# Side-chain replacements in a minibinder against ArcA

The binder covers a largely basic surface of aerobic respiration control protein ArcA, from Gammaproteobacteria. The site comprises an arginine-rich helix with a small nonpolar patch, the loop preceding it, and the edges of neighbouring helices. The binder, a helical protein of 84 residues, meets it mainly through helices 1 and 3.

Target sequence: MTTSPNRFNPRELTIRARNLLSRTMNLGTVSEERRSVESYKFNGWELDINSRSLIGPDGEQYKLPRSEFRAMLHFCENPGKIQSRAELLKKMTGRELKPHDRTVDVTIRRIRKHFESTPDTPEIIATIHGEGYRFCGDLED

Starting binder sequence: PYEAMDKANRYISAVDENPGMSQAEMDAIGRAMIAPFRRMAASEDEDMRNMGAGFLEFSMDLFKARGNYEGYNRLARLRAELAQ

Structure prediction before any mutation:
């Protein structure tokens, strides 16, 4: 089973519109001008963008592998939206989803393990059966 | 490195998508998984090494859920070996 989802993101965080205009002026070139957001905080956790780390409520820091960081960043940029496996794989690796590719599911399991250190934390990433995954963290600000 | 990850994906998917798989088939797959996981663990790419560890742990969950403790224990021994 394969999908070729539209890469269009219909929802934006507070600074998203400005970032899109900046990237459009670069003629579709992949750009690294995103600089206004330094971290995302949710449920006592923090995703620190500069250090690519997840910081727990007790201050423990977990340096994230590239795929986990890219998935978490995409989730925090699109709170509450269902992200298909194809969308997530593209963000994590740049690859198109092939049939029987379990990379996303495995990566989500690795991410969820970090949150297990605080068992009172609500489910941060929910599985939406047949559709994909959704970030359910309570983003601050 | 690509080839090992592709094999791991195919083996995991075969087990996960076939809940009626016989124990003999699962035993064969559990043995076949060892080489791809070792190759991913030996990669110079940290992301590949971490993905392999993730695939291995995910596979352990699958085998345990199907009551295939021989396969689970085989994978657990590999995980312990690779963690040293």
């Amino acid at each position: 089973m394969t999908t070729s989802p539209n890469r269009f993101n219909p929802r934006e965080l507070t600074i998203r519109a400005r970032n899109l205009l900046s990237r459009t002026m670069n003629l579709g070139t992949v750009s690294e001008e995103r600089r206004s957001v330094e971290s995302y905080k949710f449920n006592g956790w923090e995703l620190d963008i500069n250090s690519r780390s997840l910081i727990g409520p007790d201050g423990e820091q977990y340096k994230l592998p590239r795929s986990e960081f890219r998935a978490m960043l995409h989730f925090c940029e699109n709170p509450g939206k269902i992200q298909s496996r194809a969308e997530l794989l593209k963000k994590m690796t740049g690859r198109e989803l092939k049939p029987h590719d379990r990379t996303v599911d495995v990566t989500i399991r690795r991410i969820r393990k970090h949150f297990e250190s605080t068992p009172d934390t609500p489910e941060i990433i929910a599985t939406i059966h047949g559709e994909g995954y959704r970030f359910c963290g309570d983003l601050e600000d | 490195p690509y080839e090992a990850m592709d094999k791991a994906n195919r083996y995991i998917s075969a087990v996960d998508e076939n809940p009626g798989m016989s124990q003999a088939e699962m035993d064969a797959i559990g043995r076949a998984m060892i080489a791809p996981f070792r190759r991913m663990a030996a990669s110079e790419d940290e992301d590949m090494r971490n993905m392999g560890a993730g695939f291995l742990e995910f596979s352990m969950d699958l085998f345990k859920a199907r009551g295939n403790y021989e396969g689970y224990n085989r994978l657990a021994r590999l995980r312990a070996e690779l963690a040293q």

Every structure and every effect on binding described here comes from calculation, not experiment. Each step modifies the running best, and its replacements are carried forward only if the variant improves on that design.

## 1. G54V

Binder Gly54, in helix 3, only grazes target Val106 and Arg110. In comparison to the starting design, the binder carrying G54V shows a large loss of predicted affinity. The valine lies against the same residues, but the backbone hydrogen bond from binder Asn50 to target Arg110 disappears. A branched side chain probably prevents the helices from approaching closely.

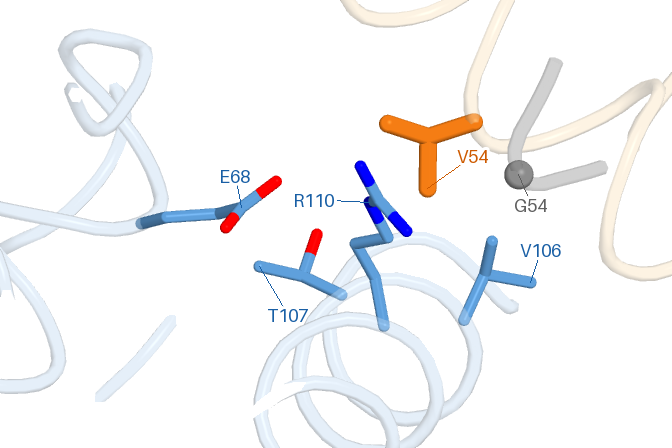
G54V beside target Glu68, Val106, Thr107 and Arg110, with the old residue in gray, the new side chain in orange and target residues in blue. Each close-up shows one of several predicted models, with close polar atoms joined by dashes; the text goes by what most predictions agree on, which may be fewer bonds.

## 2. E57Y

Binder Glu57, in helix 3, forms a salt bridge with target Arg109. When E57Y is introduced, modelled binding is greatly weakened. The tyrosine instead contacts and hydrogen-bonds to target Lys113, and binder Asn9 loses its hydrogen bond to target Asp101. Removing a negative charge beside this basic helix is a likely cost.

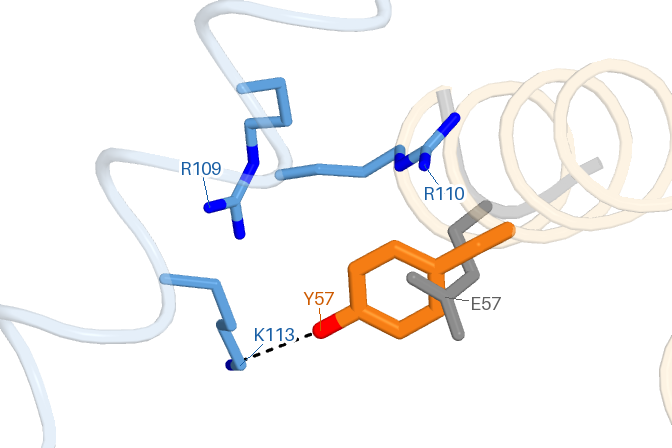
E57Y with target Arg109, Arg110 and Lys113.

## 3. E17T, A53W, G54D and R79Q

Binder Glu17 (helix 1) hydrogen-bonds to target His100. Binder Ala53 and Gly54 (helix 3) brush target Arg110, the glycine also Val106, while binder Arg79 (helix 4) has no lasting contact. In silico, the variant's affinity declines relative to the running best.

Only the new aspartate engages the target, pairing with Arg110 but approaching the like-charged Glu68. Repulsion may contribute, as may lost hydrogen bonds to target His100, Asp101 and Arg110.

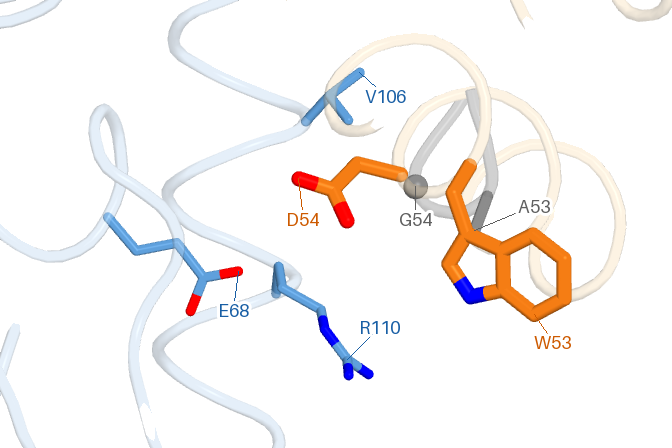
G54D and A53W with target Glu68, Val106 and Arg110.

## 4. Y2R, D47E, N50Q and E57Q

Binder Tyr2, in a loop, skims target Arg95. In helix 3, Asp47 and Asn50 rest against target Arg66 and Pro65, respectively, and Glu57 pairs with target Arg109. Against the running best, predicted binding is much weaker. The variant cannot be placed reliably on the target, so contacts offer no explanation.

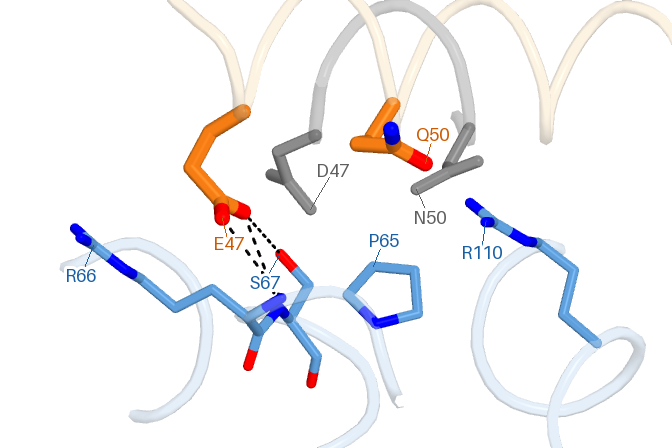
D47E and N50Q with target Pro65, Arg66, Ser67 and Arg110.

## 5. I12L, N50Y, G54F and F55E

Binder Ile12 (helix 1) leans on target Arg102, while binder Asn50, Gly54 and Phe55 together face target Pro65, Thr103, Val106 and Arg110. The binder carrying these replacements shows a large loss of computed affinity. Its binding geometry is uncertain, although bulk at position 54 and a charge facing target Val106 are plausible liabilities.

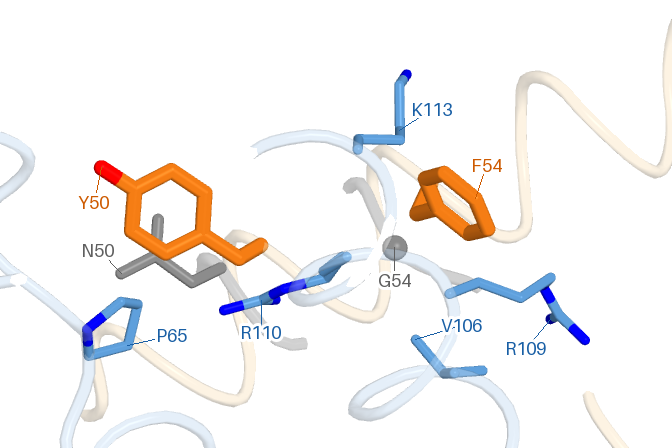
N50Y and G54F with target Pro65, Val106, Arg109, Arg110 and Lys113.

## 6. M5Q, R10F, A32S and G71S

Binder Met5 (helix 1) lightly touches target Arg95. Binder Arg10, Ala32 and Gly71, in helices 1, 2 and 4, make no persistent target contact. When these replacements are introduced, predicted binding improves, and the variant becomes the running best.

Binder Gln5 hydrogen-bonds to target Thr103, while the other new residues stay unengaged. Binder Asp45 gains a salt bridge to target Arg66, and binder Ser13 loosens from target His100 and Arg102. An amide suits a threonine hydroxyl, but the gain cannot be assigned to any single replacement.

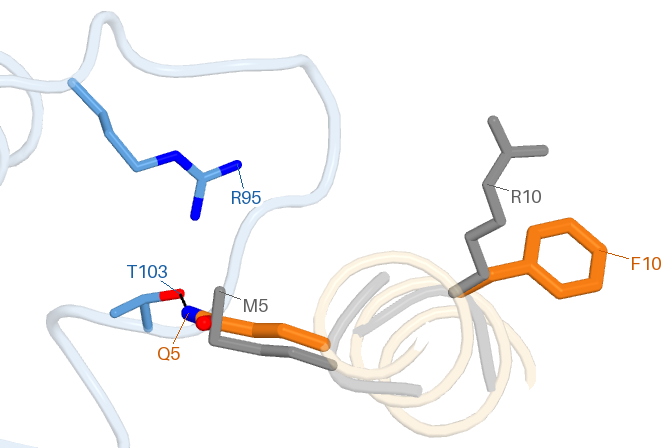
M5Q and R10F with target Arg95 and Thr103.

## 7. N9S, A53L, G54A and F55M

Binder Asn9 (helix 1) hydrogen-bonds to target Asp101 and the Arg102 backbone. Binder Ala53 and Gly54 lie near target Arg110, and binder Phe55 covers target Thr103 and Val106. In silico, affinity falls far below that of the running best. No dependable arrangement of the complex emerges; crowding at position 54 is one possible cause.

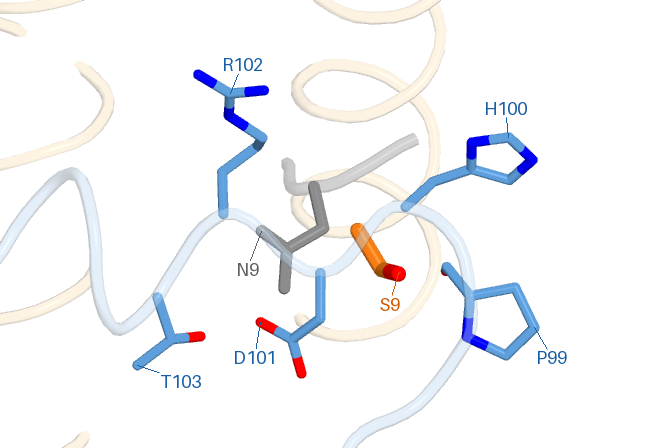
N9S, with the variant overlaid on the earlier design's pose, beside target Pro99 to Thr103.

## 8. I12F, M51F, F55L and D61E

Binder Ile12 touches target Arg102. In helix 3, Met51 meets target Thr103, Phe55 covers target Thr103 and Val106, and Asp61 pairs with target Arg109. Relative to the running best, modelled binding is far weaker.

Binder Phe12 and Glu61 keep those partners, and Phe51 and Leu55 each contact target Arg102 and Val106. However, the binder's Asn9 loses its hydrogen bond to target Asp101, and its Glu57 no longer pairs with target Arg109. The reshaped nonpolar surface may disturb the polar contacts around it.

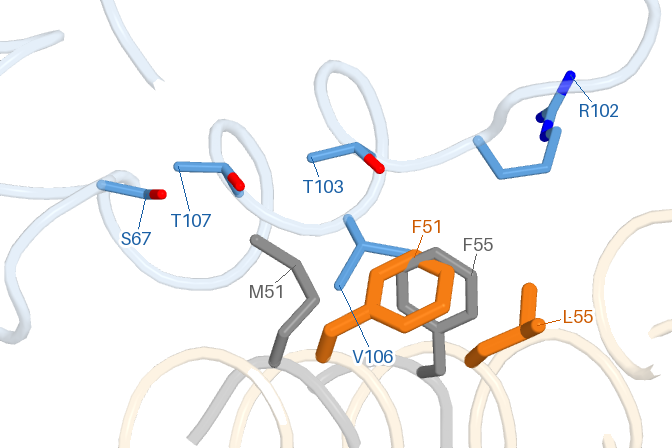
M51F and F55L with target Ser67, Arg102, Thr103 and Val106.

## 9. D16A, D45E, D47E and F58M

Binder Asp16 (helix 1) pairs with target Arg102. Binder Asp45 (loop) and Asp47 both pair with target Arg66, and Asp47 also hydrogen-bonds to target Ser67. Binder Phe58 (helix 3) lies across target Asp105, Val106 and Arg109. The variant shows a large loss of predicted affinity.

Binder Glu47 retains the hydrogen bonding and Met58 the packing partners, but positions 16, 45 and 47 lose their salt bridges, as does Glu57. Poorer charge pairing is a likely contributor.

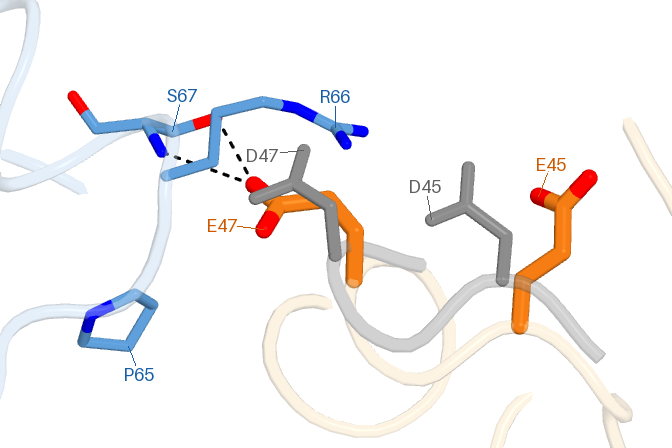
D47E and D45E with target Pro65, Arg66 and Ser67.

## 10. E17D, D47L, F55A and E57D

On the target, His100 is the partner of binder Glu17, Arg66 and Ser67 of binder Asp47, Thr103 and Val106 of binder Phe55, and Arg109 of binder Glu57. When these replacements are introduced, computed binding is greatly weakened. The leucine disengages, and the other new residues make only glancing contacts, probably because they are too short.

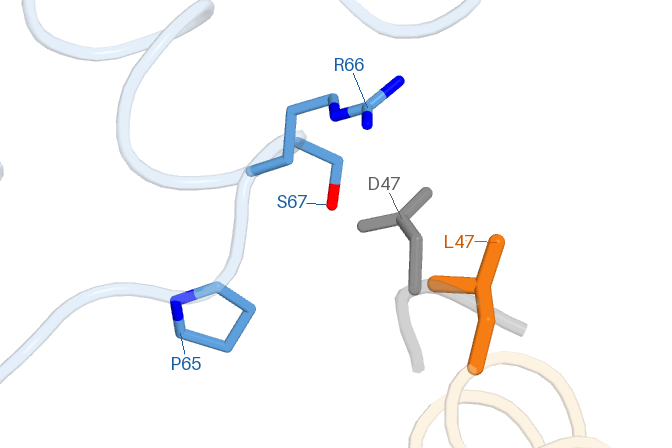
D47L with target Pro65, Arg66 and Ser67.

## 11. M51R

Binder Met51 sits against target Thr103. In silico, the M51R variant's affinity declines relative to the running best. The arginine hydrogen-bonds to target Ser67, but the threonine contact goes, along with the backbone bond from binder Asn50 to target Arg110. A cation appears to be a poor exchange for nonpolar packing on an already basic surface.

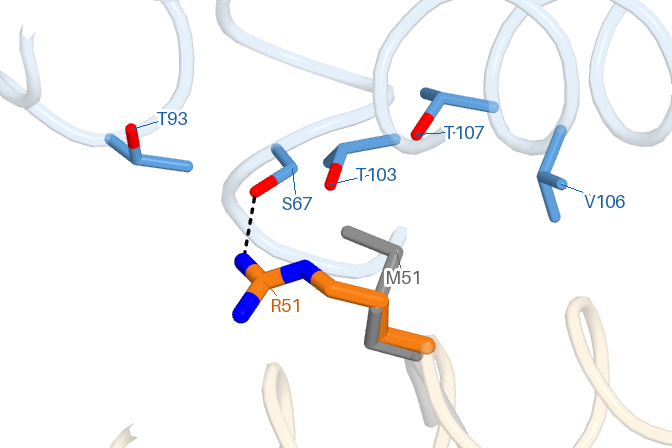
M51R with target Ser67, Thr93, Thr103, Val106 and Thr107.

## 12. D47F

Binder Asp47 forms a salt bridge with target Arg66 and hydrogen-bonds to the side chain and backbone of target Ser67. Against the running best, D47F is predicted to bind much more weakly. The ring settles against target Ser67 and Thr93, but the polar bonds vanish, and binder Asp45 also loses its pairing with target Arg66. Packing apparently cannot substitute for the carboxylate.

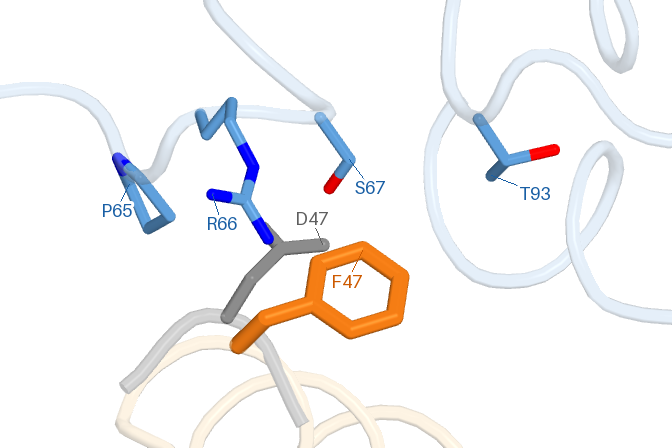
D47F with target Pro65, Arg66, Ser67 and Thr93.

## 13. N9Q

The amide of binder Asn9 links target Asp101 and the Arg102 backbone. The binder carrying N9Q shows a large loss of modelled affinity. Glutamine keeps the backbone bond but merely touches the aspartate, while binder Phe58 parts from target Asp105 and Arg109. The extra methylene may shift how the whole binder sits.

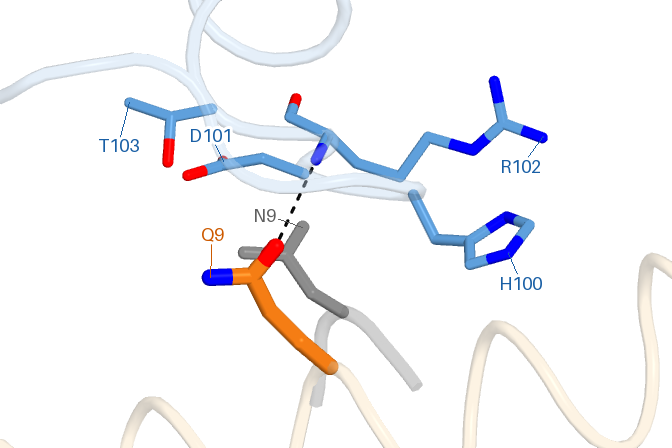
N9Q with target His100, Asp101, Arg102 and Thr103.

## 14. F58W

Binder Phe58 rests on target Asp105, Val106 and Arg109. When F58W is introduced, predicted binding improves, and this variant becomes the running best.

Tryptophan keeps the same partners, and its larger ring probably covers the valine and the arginine's aliphatic stem more fully. Binder Glu17 and Asp47 also gain contacts. The improvement comes despite losing the backbone bond from binder Asn50 to target Arg110 and the salt bridge from binder Glu57 to target Arg109.

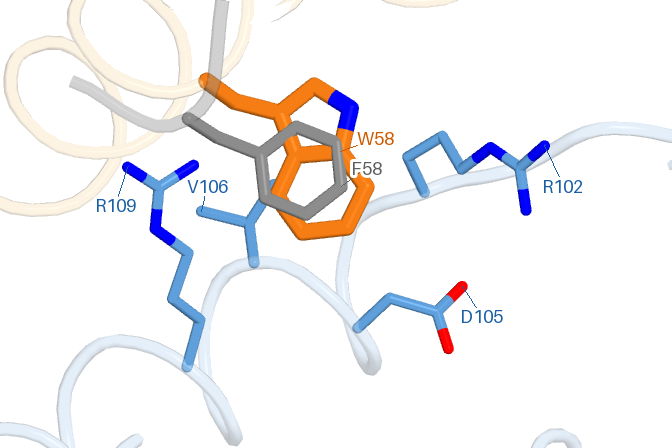
F58W with target Arg102, Asp105, Val106 and Arg109.

## 15. S13D, D16E, E17M and D47T

In binder helix 1, Ser13 and Glu17 contact target His100, and Asp16 pairs with target Arg102. Binder Asp47 holds target Arg66 and Ser67. In silico, affinity drops steeply relative to the running best.

Binder Asp13 and Glu16 both pair with target Arg102. However, the binder's Met17 disengages, its Thr47 scarcely reaches the target and its Asp45 loses the salt bridge to target Arg66. These losses seem to outweigh the added pairing.

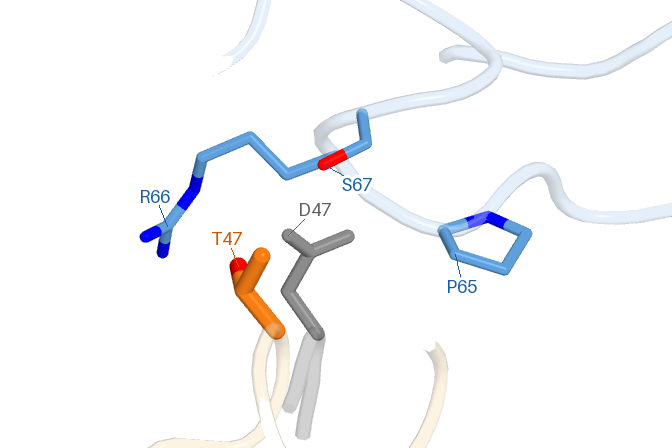
D47T with target Pro65, Arg66 and Ser67.

## 16. N9Y

Binder Asn9 remains hydrogen-bonded to target Asp101 and the Arg102 backbone. For N9Y versus the running best, expected binding is far weaker. The complex has no well-defined geometry, suggesting that a ring does not fit so near the target backbone.

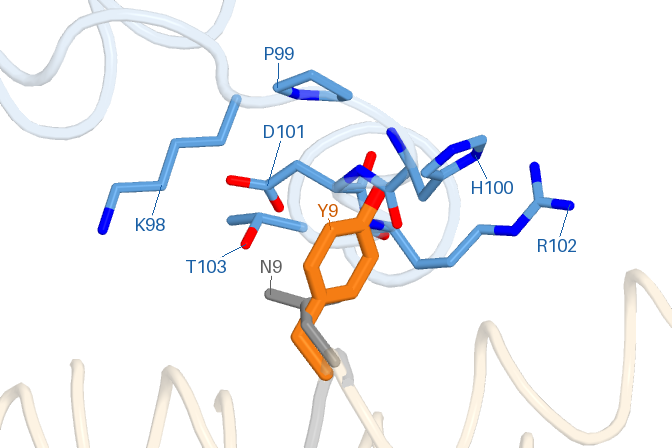
N9Y, with the variant overlaid on the earlier design's pose, beside target Lys98 to Thr103.

## 17. N9S, N50H, A53V and W58Y

Binder Asn9 bonds to target Asp101 and Arg102, binder Asn50 and Ala53 border target Pro65 and Arg110, respectively, and binder Trp58 covers target Asp105, Val106 and Arg109. The variant shows essentially no change in predicted affinity and is not carried forward.

The serine keeps the backbone bond to target Arg102, though not the hydrogen bond to Asp101. Binder His50 restores the backbone bond to target Arg110, and binder Tyr58 preserves the aromatic packing while hydrogen-bonding to target Arg102. Gains and losses may cancel.

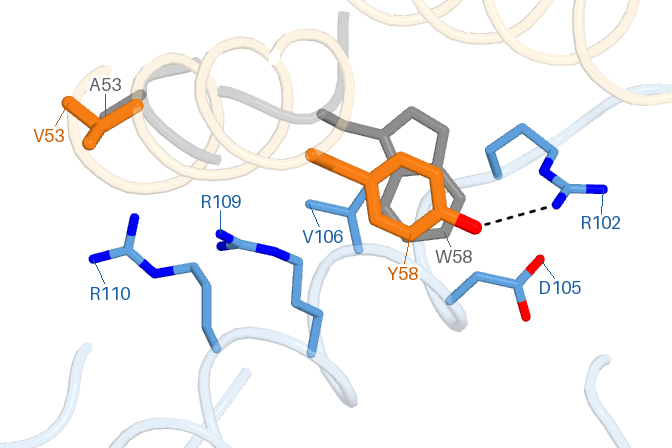
W58Y and A53V with target Arg102, Asp105, Val106, Arg109 and Arg110.

## 18. I12N

In the running best, binder Ile12 makes only marginal contact with target Arg102. In silico, the I12N variant's affinity is on par with that design, so isoleucine stays. The asparagine is equally peripheral, which suggests that this position contributes little.

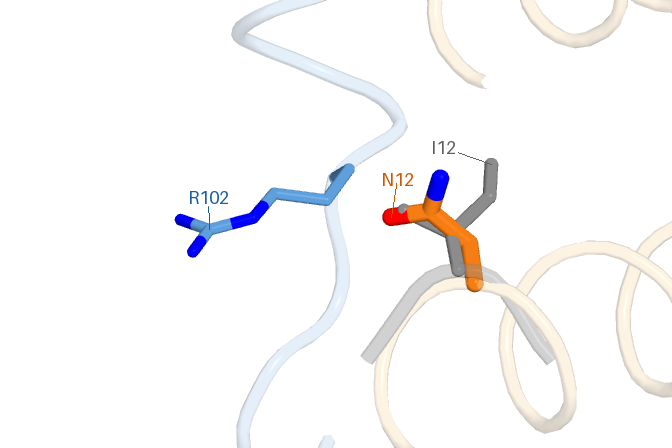
I12N with target Arg102.

## 19. E17P, D47A, M51L and D61T

Binder Glu17, Met51 and Asp61 contact target His100, Thr103 and Arg109, respectively, and binder Asp47 engages target Arg66 and Ser67. Against the running best, computed binding is much weaker. The binder's placement is too uncertain to interpret, but removing acidic groups and putting proline in a helix could both be costly.

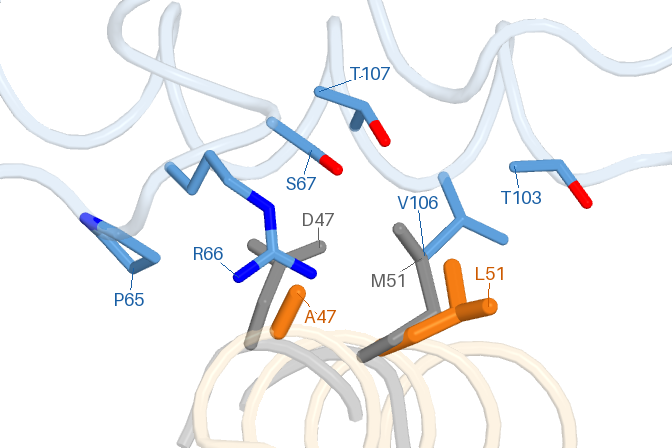
D47A and M51L, with the variant overlaid on the earlier design's pose, beside target Arg66, Ser67, Thr103 and Val106.

## The final design and the target's preferences

The best design overall carries M5Q, R10F, A32S and G71S from step 6 and F58W from step 14. Its predicted binding is far stronger than that of the starting design, and its interface is modelled with confidence.

Final binder sequence: PYEAQDKANFYISAVDENPGMSQAEMDAIGRSMIAPFRRMAASEDEDMRNMGAGFLEWSMDLFKARGNYESYNRLARLRAELAQ

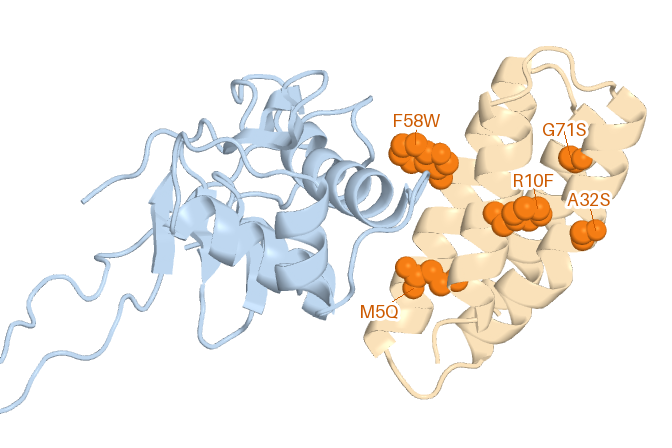
The final complex, with the target in pale blue, the binder in pale orange and side chains that differ from the start as orange spheres.

The predictions favor a nonpolar centre surrounded by acidic side chains. Binder Met51 and Phe55 cover the patch around target Thr103 and Val106, and position 58 suits an aromatic ring, with tryptophan preferred to phenylalanine. Binder Asp47, supported by Asp45, anchors the end of the site at target Arg66 and Ser67; every variant replacing Asp47 fares much worse, although only D47F isolates it. Further salt bridges join binder Asp6 to target Arg95 and Lys98, and binder Asp16, Glu57 and Asp61 to target Arg102, Lys113 and Arg109, respectively.

Where the chains come close, the predictions favor small residues: glycine at binder position 54 and a short polar side chain at position 9, where asparagine serves and serine is tolerated in one combination. Binder position 12 is more permissive. The changes to avoid are added bulk at 9 or 54, a positive charge at 51, and trading the carboxylate at 47 or 57 for an aromatic ring.